# Side-chain preferences of an antibody Fv at a helical site on Rof

The transcriptional antiterminator Rof, from Gammaproteobacteria, offers a helical surface where aliphatic side chains lie among acidic, basic and neutral polar groups. A binder must cover the nonpolar patches without stranding their polar neighbours away from water. All structures and outcomes described here are model predictions, and none comes from experiment.

Target sequence: MTDYRPISCALYSRYEVAILHRTPLRVRWRAADGVTHVETLTPEDLVTRDGEEFLVGHNGAGESRCLRLDRVATVPADAQASPA

Starting Fv: VH: DVQLQESGPSLVKPSQTLSLTCSVTGDTISSKAWSWIRKFPGNRLEYMGYVLYDGETNYNPSLKSRISITRDTSKNQYYLDLNSVTTEDTATYYCANVLLKYWGQGTLVTVSA VL: DIVLTQSPATLSVTPGNSVSLSCRASQSVRDDLHWYQQKSHESPRLLIKAASTLMSGIPSRFSGSGSGTDFTLSINSVETEDFGMYFCQQNYGFPGTFGGGTKLEIK

Computed backbone of the complex, before any changes:
């Protein structure tokens, strides 16, 4: 049983198109340790595991990301990480 | 478990419109994007285009004047229309999701007088 | 369009031996290079995504490597079920394009 809530079709489609055209995405998400990240992600795939959907990609530093879609926000291209 | 199945005529005459249907089960077509691909004799594969959740389309420029991809969300089907076909359009046609992870079984369409 | 050139066109192998299939792109596609298997009378099956990521359910004897313009699909200890066509595919530039394929056949 999961608490995953599917995102809107419009947002899902934005991810699909971004993957297909290799369009970088500016995203905000929070790690398990509570740290908030705002970074540019090169999107690679959308995957479903156990009824949950994930955005797969990598950032500018080459770090891999697998982010549950209901926990990711797309943000303006000029958005910055929150000050510590 | 998304499944896709192509259907339509196996023989089309030159200058006519080739029309195919993709039936989708295990997902709702209005929630995702879907595509058409074809494989020519000699194993050449060509990406034809896609349709988005809201019906917006994007087509391979080589086909743009001849291709139309549409949907009927009440039937959970999407369609390929290829106008003014020639024998060079003889191919196996596949429907697939836009990311090409789930494919139909393919249907051979022969264009012949 | 980005041209993908696969070599060899046909590769004959005795089961149990290992093989490597080549895909070369006309310009860099970074790691946006994917490998498909297509057996007779079947649809294409995605084996490897993003040059080296093995898809779930694909045997570990398959592996991929490369980036930029030169890519390799490797099959360690080929089994009889592995015979068929193999295609590389890129999505770096639209439209996505496919290589001409390599036929893997029994020697």
């Amino acid at each position: 049983m999961t608490d995953y809530r599917p995102i809107s079709c419009a947002l899902y489609s934005r991810y699909e198109v971004a993957i297909l055209h290799r369009t970088p995405l500016r995203v905000r998400w929070r790690a398990a340790d509570g740290v908030t990240h705002v970074e540019t992600l090169t999107p690679e795939d959308l995957v479903t595991r156990d009824g949950e959907e994930f955005l797969v990609g990598h950032n500018g530093a080459g770090e891999s990301r697998c982010l549950r879609l209901d926990r990711v926000a797309t943000v303006p291209a000029d958005a910055q990480a929150s000050p510590a | 478990d998304v499944q896709l199945q192509e259907s339509g005529p196996s023989l089309v005459k030159p200058s006519q419109t080739l029309s195919l249907t993709c039936s989708v089960t295990g997902d709702t077509i209005s929630s995702k994007a879907w595509s058409w691909i074809r494989k020519f004799p000699g194993n050449r594969l060509e990406y034809m285009g896609y349709v988005l959740y809201d019906g917006e389309t994007n087509y391979n420029p080589s086909l743009k004047s001849r291709i139309s991809i549409t949907r009927d969300t009440s039937k959970n089907q999407y369609y390929l229309d290829l106008n003014s076909v020639t024998t060079e359009d003889t191919a196996t046609y596949y429907c697939a999701n836009v990311l090409l992870k789930y494919w139909g079984q393919g249907t051979l369409v022969t264009v012949s007088a | 369009d980005i041209v993908l050139t696969q070599s060899p066109a046909t590769l004959s192998v005795t089961p149990g031996n290992s093989v490597s299939l080549s895909c070369r792109a006309s310009q860099s596609v970074r790691d946006d290079l994917h490998w498909y298997q297509q057996k007779s009378h079947e649809s294409p099956r995605l084996l490897i995504k993003a040059a080296s990521t093995l898809m779930s359910g694909i045997p570990s004897r398959f592996s991929g490597s490369g980036s930029g313009t030169d890519f390799t699909l490797s099959i360690n200890s080929v089994e009889t079920e592995d015979f068929g066509m193999y295609f590389c595919q890129q999505n770096y530039g639209f439209p996505g394009t496919f290589g001409g394929g390599t036929k893997l056949e029994i020697k």

The prefixes H: and L: mark the binder's heavy and light chains, and target residues carry no prefix. Numbering is sequential along each chain. Each step modifies the template, the best design so far, and its substitutions are discarded unless they yield a new template.

## 1. H:S30N, H:L52Y and H:N58K

In CDR-H2, H:L52 rests against V17 and H:N58 grazes H21, while H:S30 in CDR-H1 just reaches C9. Predicted affinity falls sharply on replacing all three. The variant cannot be placed reliably on the target, so its contacts offer no explanation.

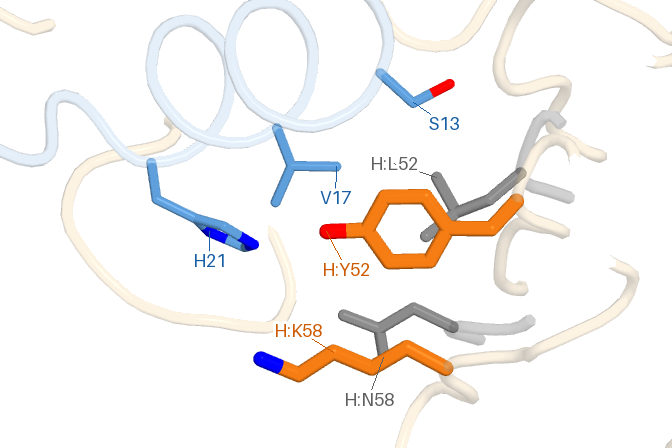
H:L52Y and H:N58K near S13, V17 and H21, with old side chains in gray, new ones in orange and target residues in blue. Throughout, dashed lines are the polar contacts of just the one model drawn; the description keeps to bonds found in a majority of the models.

## 2. H:A33N, H:Y50L and L:N91Y

H:A33 (CDR-H1) makes a backbone hydrogen bond to E16, H:Y50 (CDR-H2) covers L20 and bonds to H21, and L:N91 (CDR-L3) brushes L20. The combination underperforms in silico. H:N33 bonds to S13 and E16, and L:Y91 meets L20, but H:L50 hardly reaches L20. Losing the heavy-chain tyrosine may outweigh the gains, although no substitution is isolated.

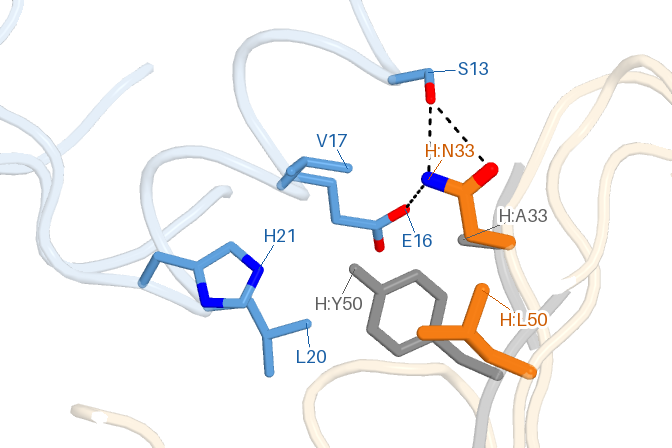
H:A33N and H:Y50L with S13, E16, V17, L20 and H21.

## 3. H:A33T and L:R30Q

H:A33 holds E16 through its backbone, whereas L:R30 in CDR-L1 has no lasting target contact. Predicted binding is essentially unchanged. Threonine adds hydrogen bonds to S13 and E16, perhaps offset by losses elsewhere, including the salt bridge from L:D32 to R22.

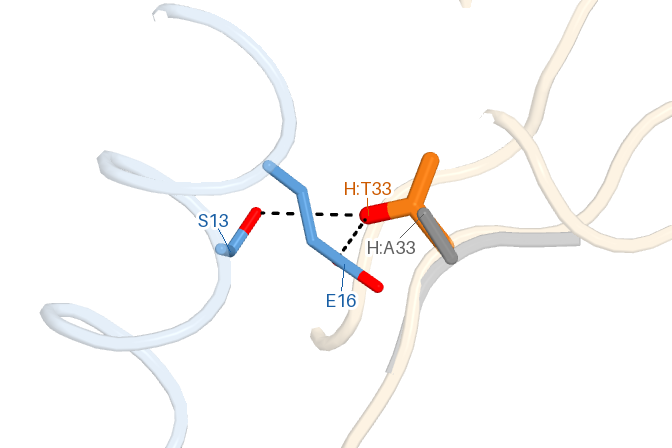
H:A33T beside S13 and E16.

## 4. H:V98I and L:D32N

H:V98 in CDR-H3 lies against E16, and L:D32 in CDR-L1 pairs with the charge of R22. The substitutions are predicted to improve binding, and both enter the template.

L:N32 gives up the salt bridge but stays against R22 and hydrogen-bonds to the backbone of L20 and H21. The larger H:I98 reaches L20, as does its neighbour H:L99, and L:D31 no longer sits near the like charge of E44. Backbone recognition and better burial of L20 may both contribute.

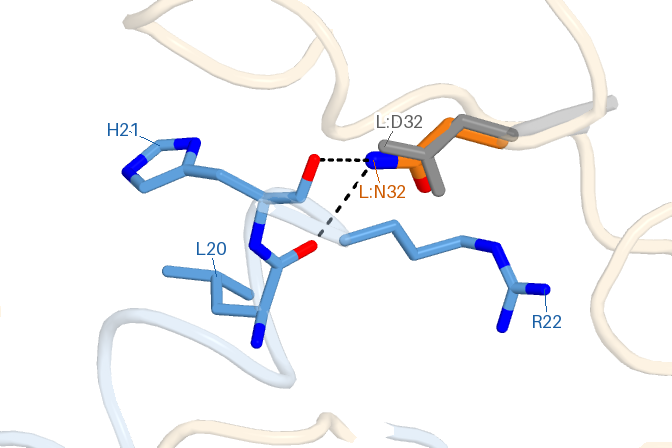
L:D32N with L20, H21 and R22, the old binder superimposed on the new pose.

## 5. H:Y53M

The ring of H:Y53 in CDR-H2 lies across C9, A10 and S13. Methionine is favored by the calculation and is carried forward. It contacts C9 and Y12 and makes a backbone hydrogen bond to E16, while H:L52 settles onto S13 and V17, and H:D54 onto C9. A slender, flexible side chain probably lets the whole loop fit the helix more closely.

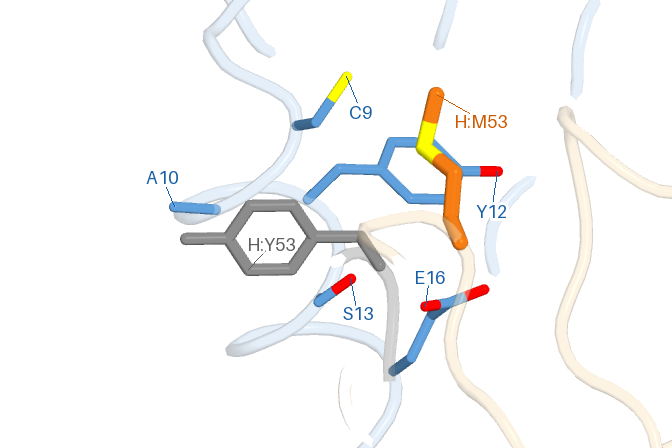
H:Y53M among C9, A10, Y12, S13 and E16.

## 6. H:Y50R, H:L99V and L:G93H

H:Y50 and H:L99 both cover L20, the latter also I19, and L:G93 in CDR-L3 skims H21. This set is predicted to impair binding severely. No dependable pose emerges, so damage to the nonpolar cover around L20 is only a conjecture.

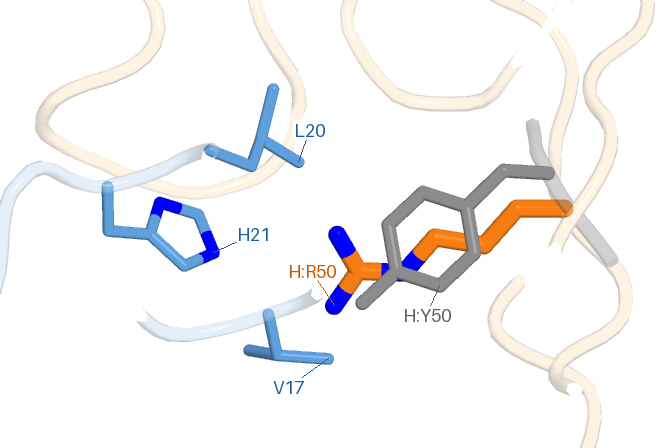
H:Y50R near V17, L20 and H21.

## 7. L:N91W

In the template, L:N91 sits against L20 and makes a backbone hydrogen bond to H21. With tryptophan, predicted affinity falls. Both interactions survive and packing on H21 is added, so the contacts do not explain the decline.

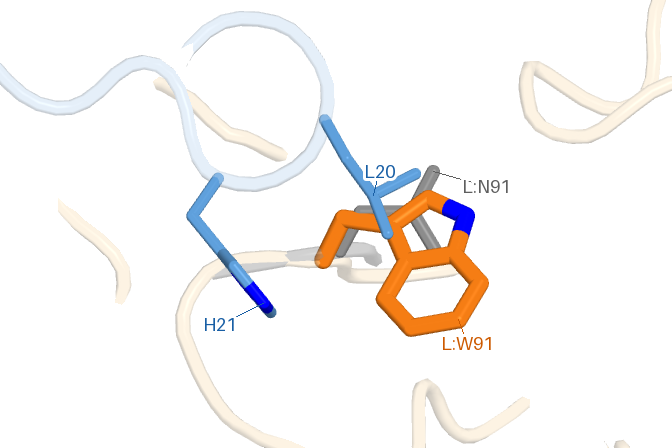
L:N91W beside L20 and H21.

## 8. L:N32I

L:N32 bonds to the backbone of L20 and H21 and leans on R22. Isoleucine is strongly disfavored by the calculation. It touches H21 and R22, but its hydrocarbon side chain cannot hydrogen-bond, and CDR-H2 also loses bonds to S13 and E16. This single substitution suggests that the amide helps to position the entire Fv.

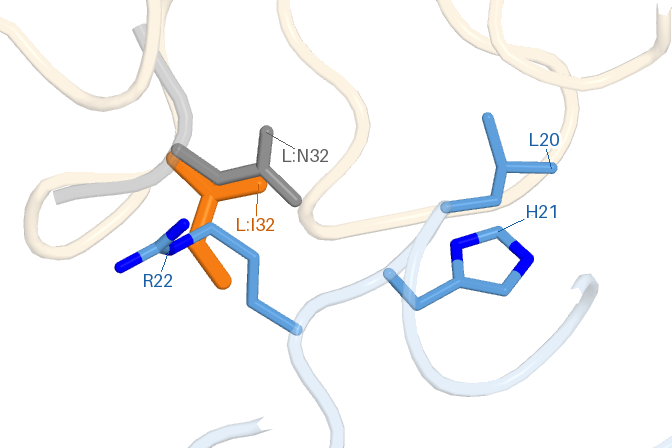
L:N32I with L20, H21 and R22.

## 9. L:M55A

L:M55 in CDR-L2 makes no persistent contact with Rof. The alanine variant performs about as well as the template in silico. It too stays clear of the target, which probably explains the indifference.

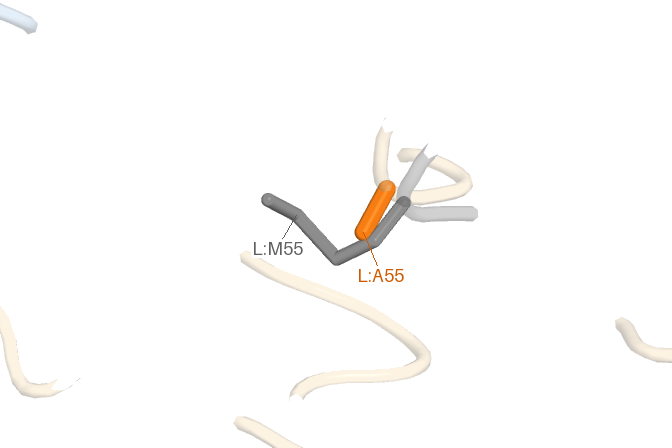
L:M55A, with no target residue close enough to draw.

## 10. H:Y50T

H:Y50 presents its aromatic ring to L20. Predicted affinity drops steeply with threonine. The new residue keeps no steady hold on the target, presumably because it is too short to span the distance to L20.

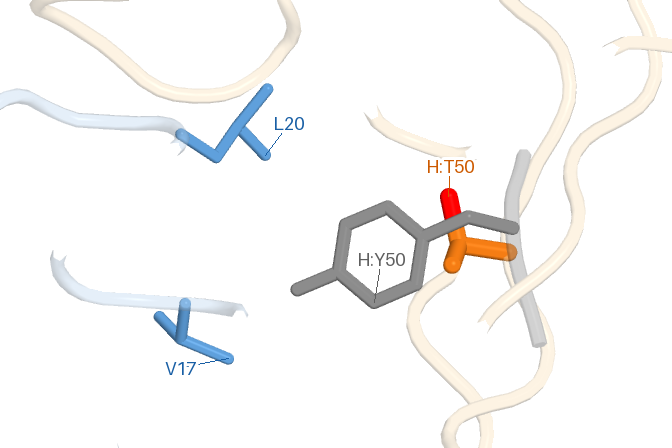
H:Y50T near V17 and L20.

## 11. H:A33E

H:A33 contributes its backbone hydrogen bond to E16. The calculation shows no clear preference between alanine and glutamate. H:E33 packs against Y12, S13 and E16 and bonds to S13, but places its negative charge near that of E16, and H:Y50 leaves L20. Gains and costs plausibly cancel.

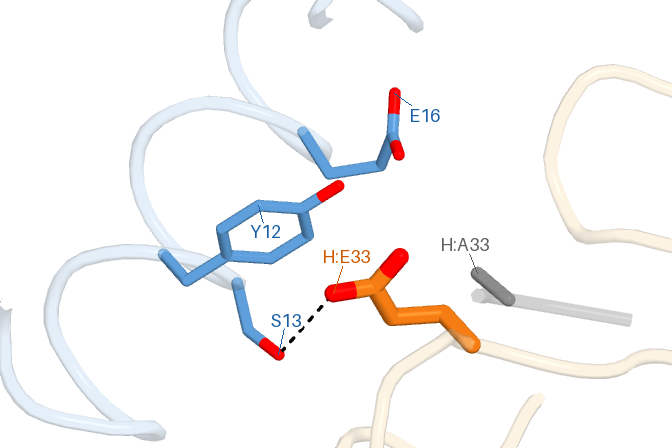
H:A33E with Y12, S13 and E16.

## 12. H:M53Y and L:F94G

H:M53 engages C9, Y12 and E16, while L:F94 in CDR-L3 only grazes H21. The pair underperforms the template in silico. Tyrosine returns to C9, A10 and S13, and its neighbours H:L52 and H:D54 lose packing on the helix. This mirrors step 5, although L:G94, still marginal at H21, may share the cost.

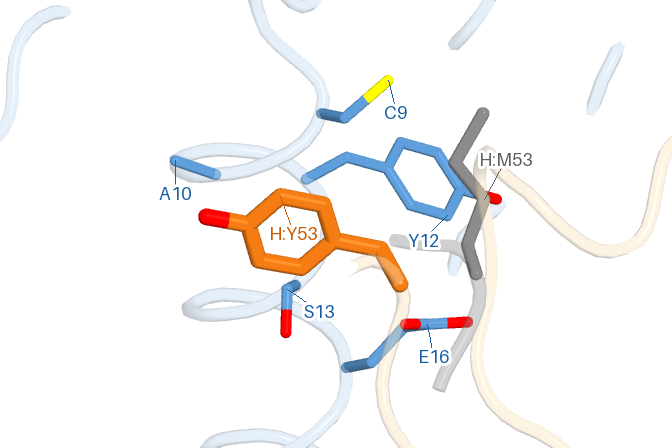
H:M53Y among C9, A10, Y12, S13 and E16.

## 13. H:S31R and L:N91D

H:S31 in CDR-H1 lightly touches Y12, and L:N91 contacts L20 and H21. Together the substitutions are predicted to impair binding greatly. H:R31 gains a salt bridge to E53 and a backbone bond to Y12, and L:D91 keeps the asparagine's contacts, but L:N32 loses its bond to L20. Burying a carboxylate against leucine could be costly, though the two effects cannot be separated.

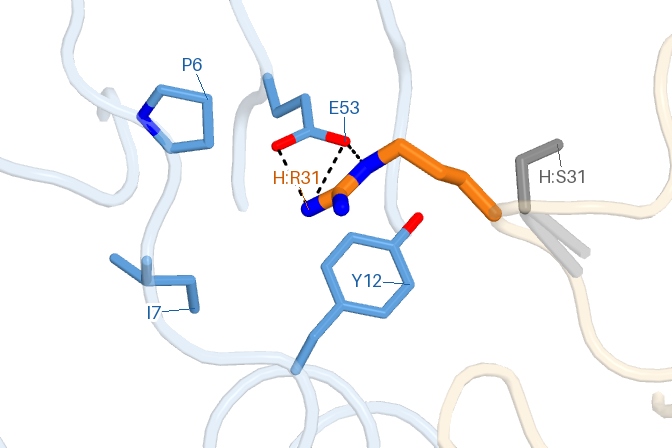
H:S31R with P6, I7, Y12 and E53.

## 14. H:M53W, H:L99I and L:G93Q

H:M53 rests on C9 and Y12 and bonds to E16, H:L99 covers I19 and L20, and L:G93 scarcely meets H21. The variant is disfavored by the calculation. H:I99 and L:Q93 preserve the earlier contacts, whereas H:W53 sits as tyrosine did, without the E16 bond. H:L52 and H:Y50 also lose packing, so a bulky ring may again hold the loop off the helix.

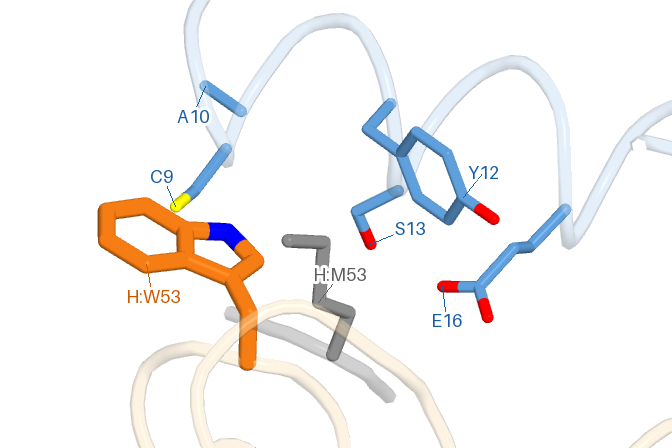
H:M53W among C9, A10, Y12, S13 and E16.

## 15. H:S31M, H:M53R and L:R30W

H:M53 contacts C9, Y12 and E16, while H:S31 only brushes Y12, and L:R30 does the same at R22 and P24. This design outperforms the template in silico and replaces it, with all three substitutions retained.

H:R53 keeps the methionine's contacts and adds a backbone hydrogen bond to S13 and a salt bridge to the target's E53. H:M31 remains peripheral, and L:W30 has no stable contact. Arginine, a flexible stalk with a charged tip, is the likeliest contributor, but it is not tested alone.

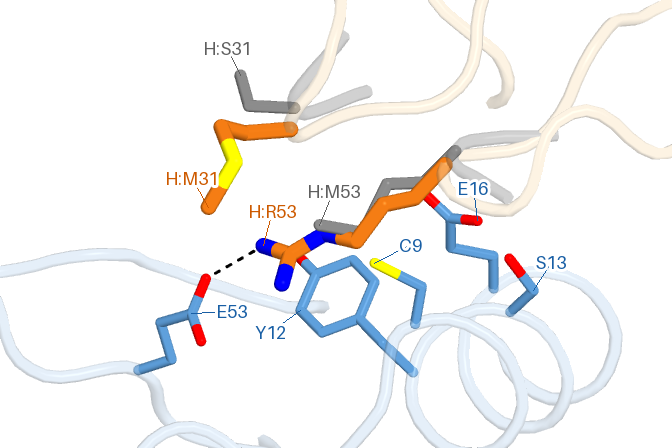
H:M53R and H:S31M with C9, Y12, S13, E16 and E53.

## 16. H:A33R

H:A33 now packs against E16 as well as bonding to it. Arginine causes a large fall in predicted affinity. It forms salt bridges with E16 and D45 and a hydrogen bond to Y12, yet the backbone bond disappears, and H:L52, H:R53 and H:L99 each lose packing. Accommodating so long a side chain seemingly disturbs more than the ion pairs repay.

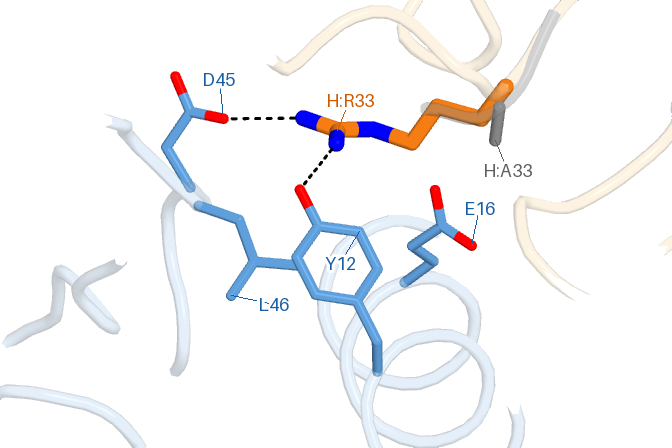
H:A33R with Y12, E16, D45 and L46.

## 17. H:Y50K

H:Y50 still lies against L20. Lysine is predicted to impair binding. It also reaches L20, but H:L99 loses its contact there. A thin, charged chain is probably a poor replacement for a broad ring on this nonpolar patch.

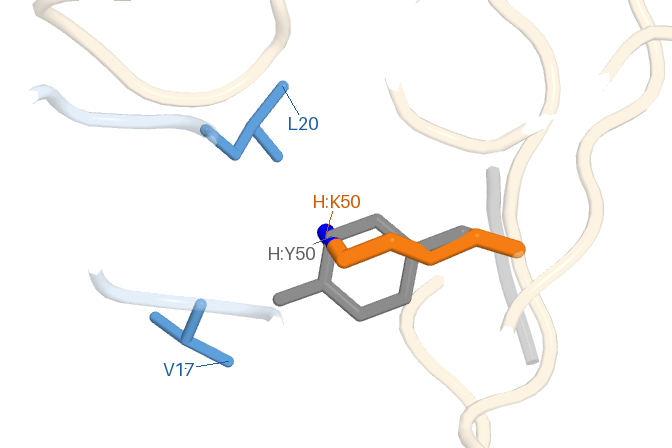
H:Y50K near V17 and L20.

## 18. L:F94I

L:F94 makes only glancing contact with H21. Predicted affinity holds about level with isoleucine, and the template stands. L:I94 packs more definitely on H21, but this contact apparently adds little.

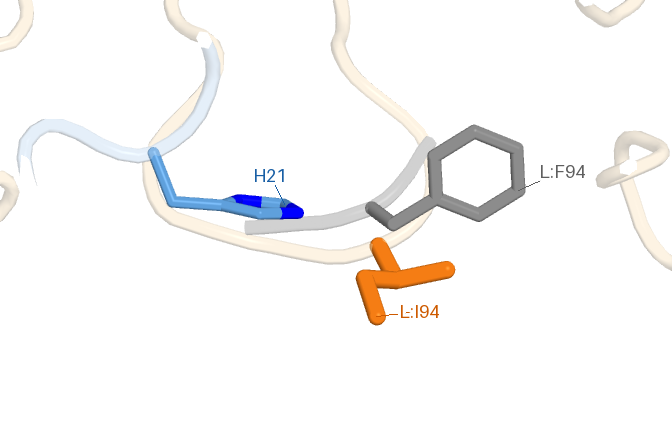
L:F94I beside H21.

## What the site asks of a binder

The best design is the template from step 15, which far outperforms the starting Fv in silico and has a confidently predicted interface. It carries H:S31M, H:Y53R, H:V98I, L:R30W and L:D32N.

Final Fv: VH: DVQLQESGPSLVKPSQTLSLTCSVTGDTISMKAWSWIRKFPGNRLEYMGYVLRDGETNYNPSLKSRISITRDTSKNQYYLDLNSVTTEDTATYYCANILLKYWGQGTLVTVSA VL: DIVLTQSPATLSVTPGNSVSLSCRASQSVWDNLHWYQQKSHESPRLLIKAASTLMSGIPSRFSGSGSGTDFTLSINSVETEDFGMYFCQQNYGFPGTFGGGTKLEIK

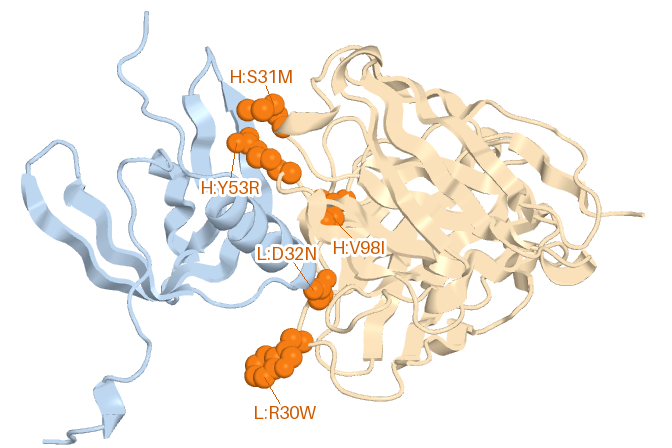
The final complex, with Rof in pale blue, the Fv in pale orange and side chains that differ from the start as orange spheres.

The predictions favor a nonpolar enclosure for L20, built from the ring of H:Y50 and the aliphatic H:I98 and H:L99. Beside it they favor neutral amides: L:N32 to hydrogen-bond with the backbone of L20 and H21, and L:N91 to fit against L20. Along the helix, position H:53 does best with a long, flexible side chain that lies on C9 and Y12 and lets H:L52 and H:D54 approach, with arginine also reaching E53. Alanine suffices at H:33 for the backbone bond to E16, and threonine or glutamate brings no evident gain.

The calculations argue against shorter or charged residues at H:50, aromatic rings at H:53, arginine at H:33, isoleucine at L:32, and bulky rings or possibly an acid at L:91. They tolerate alanine at L:55 and isoleucine at L:94. Overall, an added salt bridge appears to be favored only when the existing packing and backbone hydrogen bonds survive.